Researcher: The surface this nanobody covers is a stretch of beta sheet and a neighbouring acidic loop on the CobW C-terminal domain-containing protein from Paenibacillus selenitireducens.

The target sequence is: MSHRTVRLSSNPVLERNPVRSEPSVIPSHTRLRTLCLPCPSNGSITRVQVEHFIMQWSNQLIRAKGDIKFAAHQETQLMQFAGKRIYWEKTRADTDDSYIVLIGLDMDIDLIKQSWARLLPSP

The starting binder is: EVQLVESGGGLVQTGDSLRLSCAASGSNLNIEIMAWFRQAPGKQRELVARVMNDGSTKYADFAKVRFTISRDTAKQTVYLQMSSLRPEDTAVYYCAVVYLLDRYWGQGTQVTVSS

The predicted pose of the binder on its target:
């Protein structure tokens, strides 16, 4: 009853076919993606740089989170991005690792990585 | 929700090797980071090693030479190969993963290295 009619008018039939053998045919255009970006452990990246970077890509992001070590005061801060806003919180993270995880829809993974790489110090 | 099952701990002698395993429940999970931590009695939990979904790794200084982290993405399993074990490696080893920004912990597996 009614399922087929609504399905035909509202979305492609292939997306509703449960027997599809190739469910991920669309190459990374319209799906949730995650991206992990390591931060320098020496704290060379600044809070302002992180904020600028996040806001540059905010239209592609749903959430972001990371424990980021800053050289100033040897301090680690928790960064969170949600609702198009950035929040900072002091934290004593139980890890020696500094990174950011990004979650978004249709993220331009290679461009985001390139943009991040330009912020990192040269080897 | 992610459930983690660690295995491979035990009692060994100085100089022995052990391989720890941790499987994350749920096929096709896109787990961002998989890691091993350890906690010795009276000490704070510390990172041993972690591997990101692009394969990049980081090791604590004590682990760089003697331990190797690896992951099998198809099985969503992370491994820690420990070689040349020493009594100071005695600890509870915890698997940890980051999934959709949240960190999940295993219950831990005891590694005891006798002299």
């Amino acid at each position: 009853m009614s399922h087929r009619t609504v399905r035909l008018s509202s979305n492609p039939v292939l997306e509703r076919n449960p027997v599809r053998s190739e469910p991920s045919v669309i190459p990374s255009h319209t799906r949730l993606r995650t991206l992990c970006l390591p931060c320098p452990s020496n704290g060379s990246i600044t809070r302002v740089q992180v904020e600028h970077f996040i806001m540059q890509w905010s239209n592609q992001l749903i959430r972001a989170k990371g424990d980021i070590k800053f050289a100033a005061h040897q301090e680690t801060q928790l960064m969170q991005f949600a609702g198009k806003r950035i929040y900072w919180e002091k934290t004593r993270a139980d890890t020696d690792d500094s990174y950011i995880v990004l979650i978004g829809l249709d993220m331009d993974i290679d461009l985001i990585k390139q943009s991040w790489a330009r912020l990192l110090p040269s080897p | 929700e992610v459930q983690l099952v660690e295995s491979g701990g035990g009692l060994v002698q100085t100089g022995d090797s052990l391989r720890l395993s941790c499987a994350a429940s749920g096929s096709n999970l896109n787990i961002e980071i998989m890691a091993w931590f350890r906690q010795a009695p009276g000490k704070q939990r510390e990172l041993v090693a972690r591997v990101m979904n692009d394969g990049s790794t980081k090791y604590a200084d004590f682990a760089k030479v003697r331990f190797t982290i690896s992951r099998d993405t198809a099985k969503q399993t992370v491994y820690l190969q420990m070689s040349s074990l020493r009594p100071e490696d005695t600890a509870v080893y915890y698997c940890a993963v980051v999934y959709l920004l949240d960190r999940y912990w295993g219950q831990g597996t005891q590694v005891t290295v006798s002299s």

Numbering runs sequentially along each chain, without an antibody scheme. How do the two meet?

Modeller: The binder's CDR1 and CDR2 lie against the sheet around target Cys36 and Tyr99, while CDR3 reaches across to target Lys65. Binder Arg50 and Lys58 pair with Asp97 in the target's loop. Every structure and outcome here comes from computation, with no measurement behind it. Each mutant is compared with the reference, meaning the best design so far.

Researcher: Gain, loss or no change from Leu101Ile in CDR3?

Modeller: A predicted loss. Leucine rests against target Arg63, Lys65, Val101 and Ile103, with a backbone hydrogen bond to Lys65. The mutant cannot be placed reliably. Branching next to the backbone may suit this spot poorly.

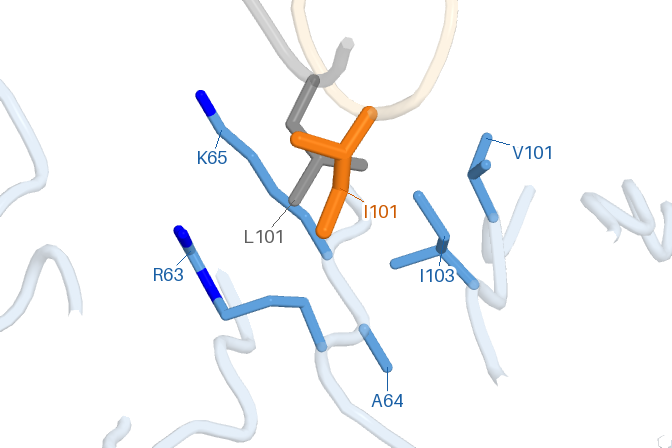
Leu101Ile, with the old side chain gray, the new one orange, and target residues including Arg63, Lys65, Val101 and Ile103 blue. Dashes in these pictures mark polar contacts in a single prediction; the text goes by what most predictions agree on, which may be fewer bonds.

Researcher: What is the expected binding outcome of Leu101Ala?

Modeller: Likely comparable to the reference, which stays. Alanine still touches target Lys65 and Val101 but gives up leucine's other contacts, and binder Met52 leaves target Tyr99. Leucine's full bulk seems dispensable.

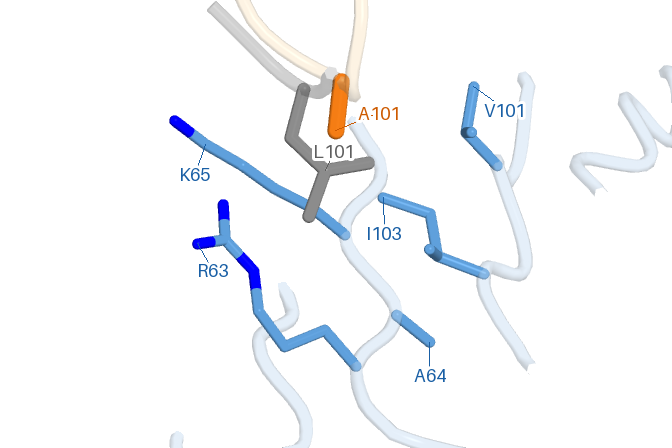
Leu101Ala beside target Arg63, Lys65, Val101 and Ile103.

Researcher: Tell me plainly whether Arg103Tyr, also in CDR3, helps or harms.

Modeller: It harms predicted binding severely. Arginine hydrogen-bonds to target Tyr99, and with tyrosine no dependable binding mode emerges. A rigid, neutral ring may be a poor substitute for a long, charged donor.

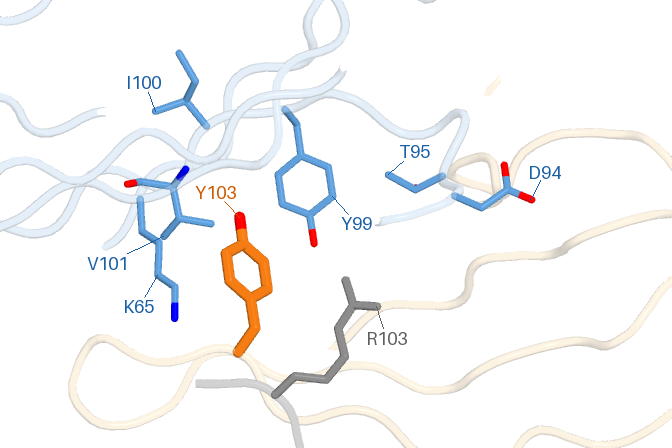
Arg103Tyr with target Lys65, Asp94, Thr95 and Tyr99.

Researcher: Is Arg103Gly a gain, a loss or no change?

Modeller: A large computed loss. Glycine has no side chain to reach target Tyr99, and the binder's placement becomes uncertain. Since a ring fails too, arginine's reach or its charge near the acidic loop probably matters.

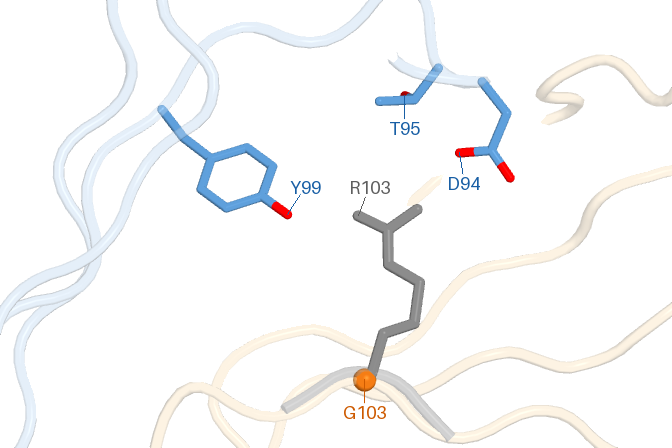
Arg103Gly laid onto the reference pose, with target Asp94, Thr95 and Tyr99.

Researcher: Report the expected outcome of Arg50Lys in CDR2.

Modeller: Likely much impaired. Arginine lies against target Asp97 and forms a salt bridge with it. Lysine keeps the charge, yet yields no convincing complex. This suggests a need for arginine's broad guanidinium group, which can donate several hydrogen bonds.

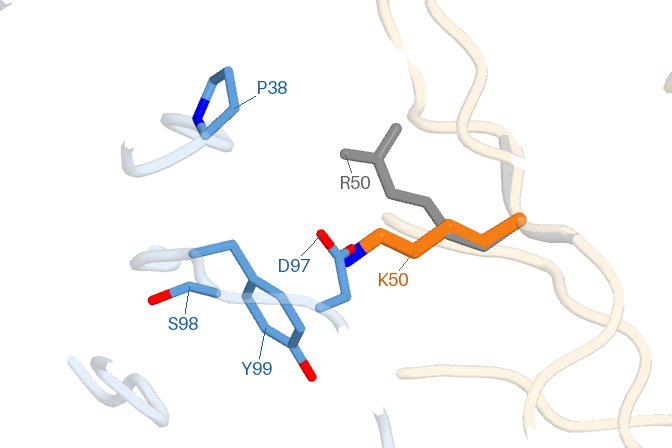
Arg50Lys laid onto the reference pose, with target Pro38, Asp97, Ser98 and Tyr99.

Researcher: Does Asp102Asn in CDR3 help or harm?

Modeller: Neither, really, in the prediction, so aspartate stays. Both side chains only graze target Lys65, and the negative charge appears to add little in this design.

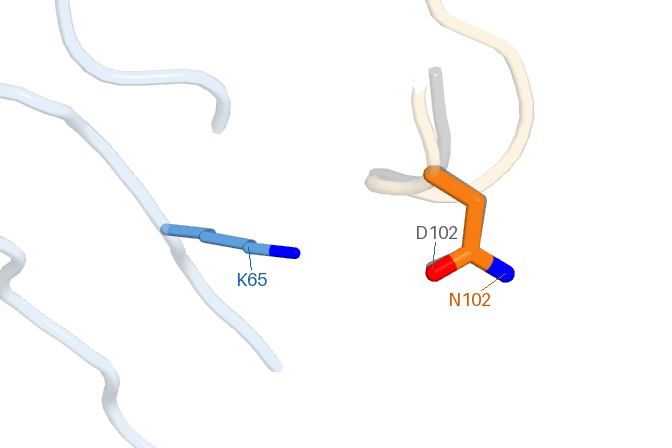
Asp102Asn beside target Lys65.

Researcher: Gain, loss or no change from Lys58Asp in CDR2?

Modeller: A large predicted loss. Lysine hydrogen-bonds to the backbone of target Asp96 and forms a salt bridge with Asp97. The mutant has no trustworthy pose, plausibly because its new carboxylate repels those aspartates.

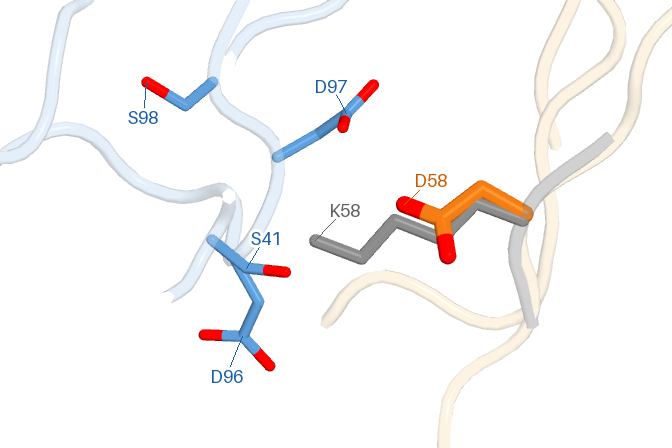
Lys58Asp laid onto the reference pose, with target Ser41, Asp96 and Asp97.

Researcher: How is Asp102Gly expected to compare with the reference?

Modeller: Likely impaired. The light touch on target Lys65 goes and the binder shifts. Its Val98 and Arg103 settle against target Tyr99, but its Glu32, Met52 and Lys58 lose packing on target Val101, Tyr99 and Asp97, respectively. Asparagine is tolerated here, so added loop flexibility is a likelier cause than lost charge.

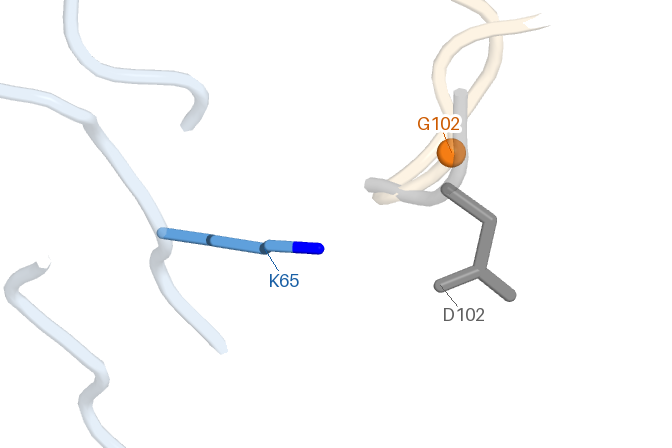
Asp102Gly beside target Lys65.

Researcher: Plainly, does Leu101Lys help or harm?

Modeller: It harms modelled binding badly. Leucine's seat on the sheet gives way to an unresolved placement. A positive charge is probably unwelcome among target Arg63, Lys65 and the nonpolar Val101 and Ile103, where a small neutral alanine is acceptable.

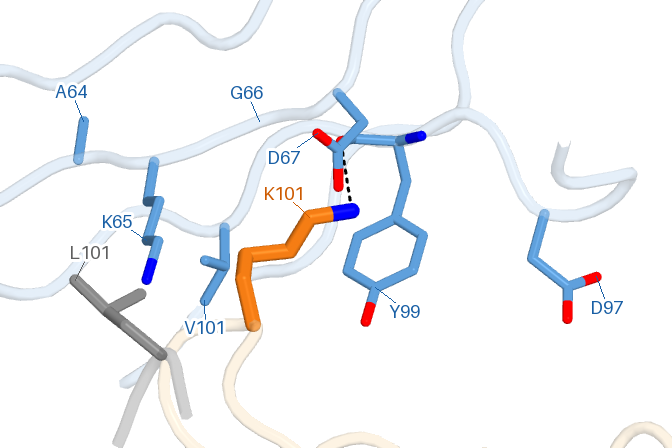
Leu101Lys with target Lys65, Asp67, Asp97, Tyr99 and Val101.

Researcher: Gain, loss or no change from Leu100His in CDR3?

Modeller: A predicted gain, and this mutant becomes the reference. Leucine only brushes target Ile103, and histidine has no consistent partner. Binder Met52 and Arg103 lose their contacts with target Tyr99, and binder Lys58 its packing against target Asp97. The contacts do not explain the improvement.

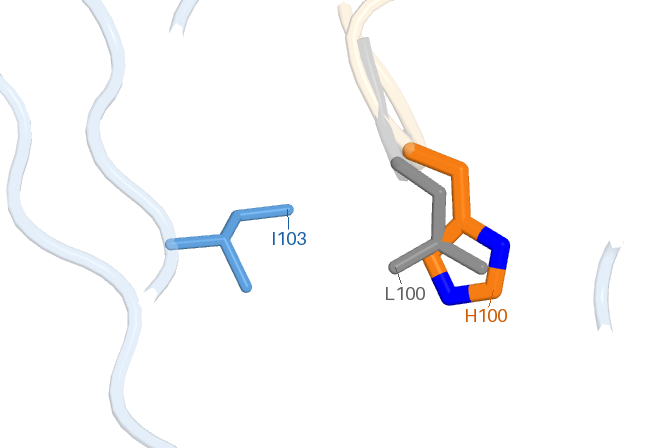
Leu100His beside target Ile103.

Researcher: Report the expected outcome of Val98Leu with Asp102Pro, both in CDR3.

Modeller: Likely far weaker than the reference. There, binder Val98 skims target Tyr99 and binder Asp102 now forms a salt bridge with target Lys65. The double mutant finds no reliable orientation. Proline cannot make that bridge and restricts the backbone, while leucine adds bulk, but their effects cannot be separated.

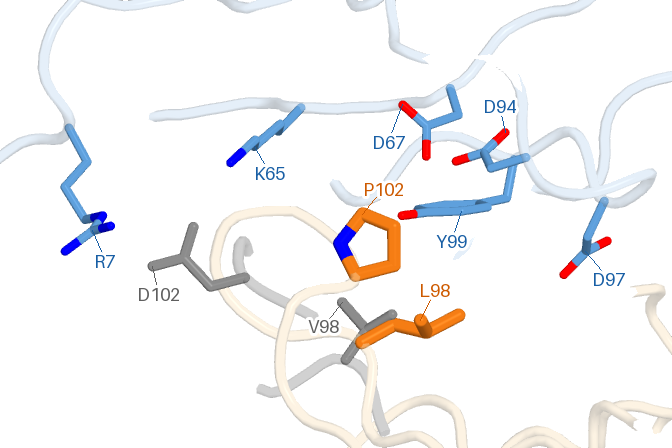
Val98Leu and Asp102Pro laid onto the reference pose, with target Lys65, Asp67, Asp97 and Tyr99.

Researcher: Does Asp54Tyr in CDR2 help or harm?

Modeller: It harms predicted binding greatly. Aspartate just reaches target Lys113, whereas tyrosine lies against target Leu35 and Ile109 and the pose moves. Binder Ile33, Asn53 and Lys58 gain contacts with target Cys36, Thr34 and Asp97, respectively, while Lys58 loses a hydrogen bond to target Ser41. The ring may find its new neighbours at the expense of the overall fit.

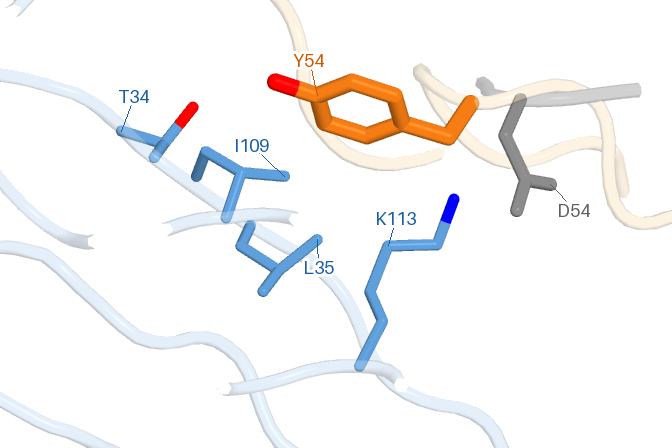
Asp54Tyr with target Thr34, Leu35, Ile109 and Lys113.

Researcher: Is Lys58Gln a gain, a loss or no change?

Modeller: No real change is predicted, and the reference stays. Lysine's hydrogen bonds to target Ser41 and Asp96 and its salt bridge with Asp97 give way to a faint contact with target Pro38. Binder Ile33, Phe37 and Gln44 pick up target Cys36, Asp97 and Asp94, respectively, perhaps compensating. Position 58 seems to accept losing its positive charge, though not reversing it.

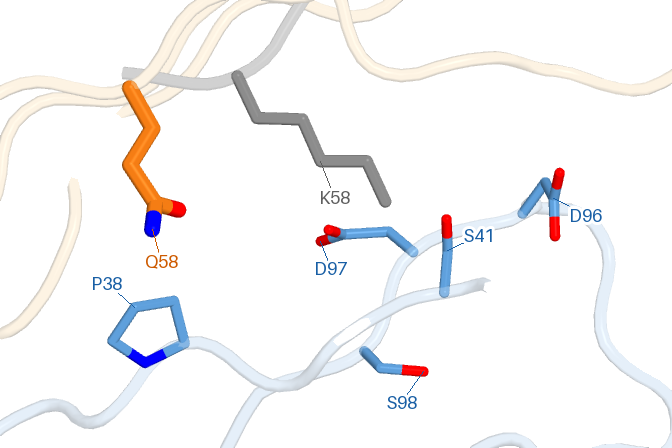
Lys58Gln with target Pro38, Ser41, Asp96 and Asp97.

Researcher: What is expected from Arg50Asp together with Asp54Tyr?

Modeller: Likely severe impairment. The mutations remove the arginine paired with target Asp97 and the aspartate near target Lys113, and no credible complex results. Repulsion from Asp97 is plausible, but Asp54Tyr is already very damaging alone, so the share due to Arg50Asp is unknown.

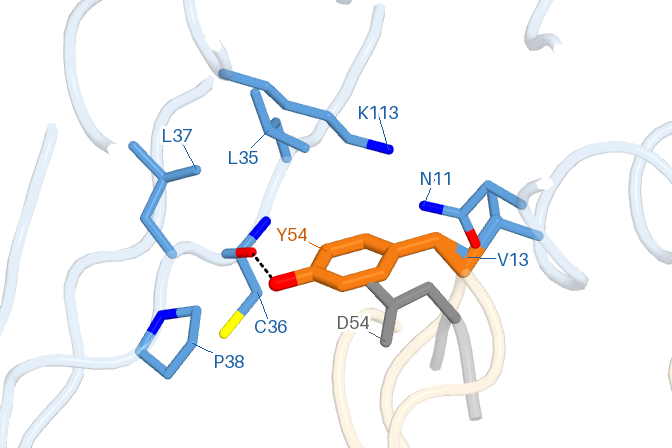
Asp54Tyr in the double mutant, with target Leu35, Cys36, Leu37, Pro38 and Lys113.

Researcher: Tell me whether Met52Phe in CDR2 helps or harms.

Modeller: It helps predicted binding and joins His100 in the reference. Phenylalanine keeps methionine's contacts with target Cys36, Leu37 and Pro38 and adds Tyr99. Binder Arg103 regains its hydrogen bond to that tyrosine, while binder Glu32 leaves target Cys36. A flat, rigid ring may cover this largely nonpolar patch better than a flexible chain.

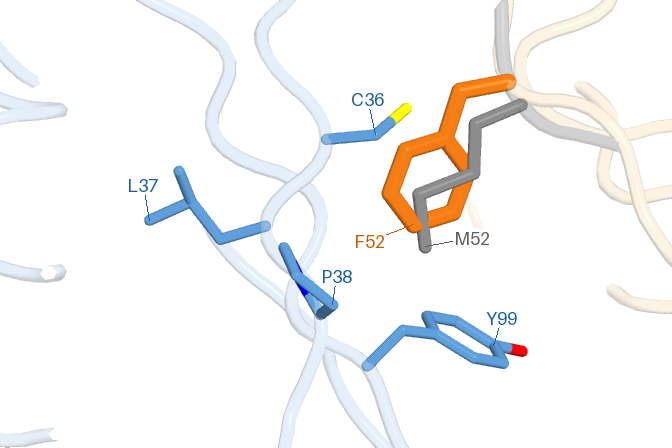
Met52Phe with target Cys36, Leu37, Pro38 and Tyr99.

Researcher: Gain, loss or no change from Lys58Asn with Val98Asn?

Modeller: A large predicted gain, and both are carried forward. Binder position 58 trades its salt bridge with target Asp97 for a glancing contact with Pro38. Where valine hardly met target Tyr99, Asn98 rests against it and hydrogen-bonds to it, while binder Arg103 loses its own bond there. Binder Ile33 and Phe37 gain packing on target Val101 and Asp97, respectively, and binder Arg50 bonds to the backbone of target Ser98. The new bond to Tyr99 is an attractive explanation, but neither mutation appears alone, so the credit belongs to the pair.

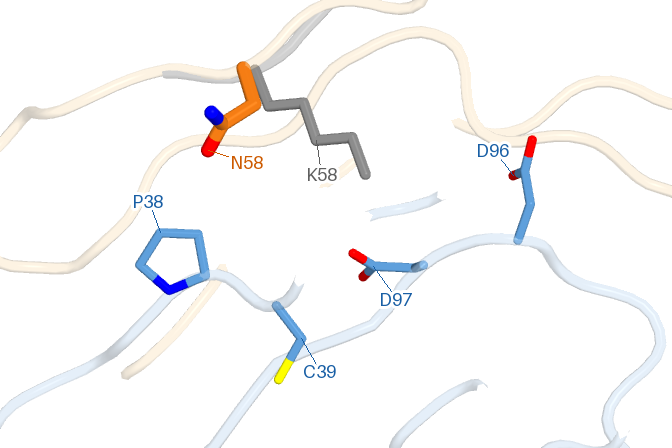
Lys58Asn with target Pro38, Cys39, Asp96 and Asp97.

Researcher: Report the expected outcome of Ile33Phe in CDR1.

Modeller: Likely much impaired relative to the reference. Isoleucine touches target Tyr99 and Val101, but phenylalanine keeps only Tyr99 and the binder moves. Binder Leu47 loses its hold on target Asp96 and Asp97, and binder Asn53 its hydrogen bond to target Thr34, although new contacts form at target Cys36 and Thr95. The ring is probably too bulky here.

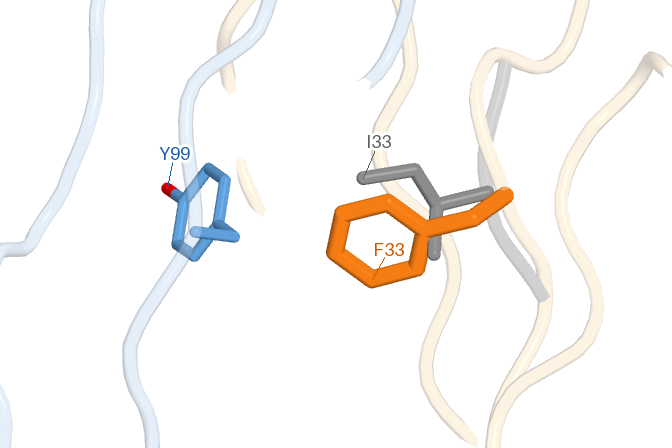
Ile33Phe beside target Tyr99, with the old binder laid onto the new pose.

Researcher: Does Phe52Tyr with Arg103Tyr help or harm?

Modeller: It harms computed binding severely. In the reference, binder Phe52 covers target Cys36, Leu37 and Pro38, while binder Arg103 forms a salt bridge with target Asp97 and leans on Tyr99. The mutant cannot be positioned with confidence. Arg103Tyr alone is very damaging in the starting design and could account for this, leaving the effect of the added hydroxyl at 52 unknown.

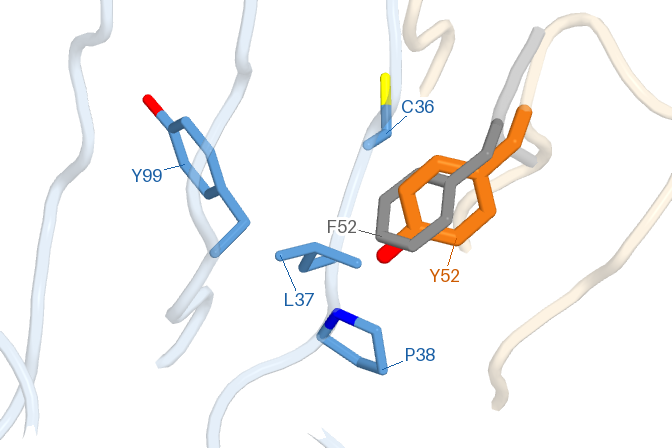
Phe52Tyr laid onto the reference pose, with target Cys36, Leu37, Pro38 and Tyr99.

Researcher: Which design comes out best overall?

Modeller: The one carrying Met52Phe, Lys58Asn, Val98Asn and Leu100His. It is predicted to bind far better than the starting nanobody, with a confidently modelled interface.

Its sequence is: EVQLVESGGGLVQTGDSLRLSCAASGSNLNIEIMAWFRQAPGKQRELVARVFNDGSTNYADFAKVRFTISRDTAKQTVYLQMSSLRPEDTAVYYCAVNYHLDRYWGQGTQVTVSS

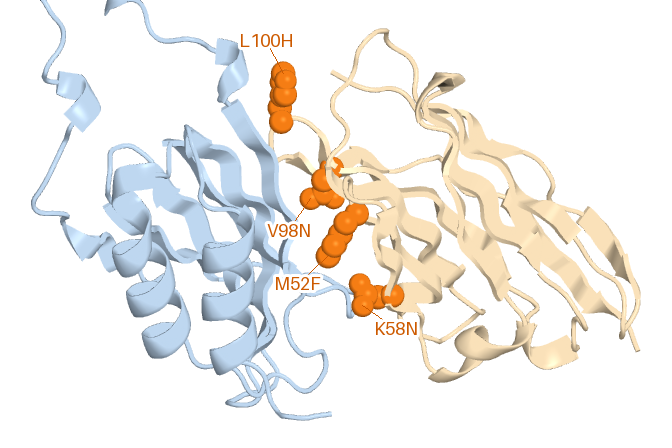
The whole final complex, with the target pale blue, the binder pale orange and the side chains that differ from the start as orange spheres.

Researcher: What does this target want from a binder?

Modeller: At the acidic loop, the predictions favor arginine at binder positions 50 and 103, both paired with target Asp97, with framework Phe37, Arg45, Leu47 and Trp105 lying along the same loop. On the sheet, they favor nonpolar side chains of suitable shape: phenylalanine at 52 over target Cys36 to Pro38, isoleucine at 33 against target Tyr99 and Val101, and leucine at 101 beside target Lys65, where alanine is also tolerated.

They also favor asparagines at binder 58 and 98 as a pair, the latter bonding to target Tyr99, and histidine at 100, for no evident contact reason. The binder's aspartates at 54 and 102 meet target Lys113 and Lys65, though asparagine serves about as well at 102 in the starting design.

The binder changes that the predictions disfavor are lysine at 50, tyrosine or glycine at 103, a negative charge at 58, isoleucine or lysine at 101, glycine at 102, and large rings such as phenylalanine at 33 or tyrosine at 54, both of which shift the binder on the target.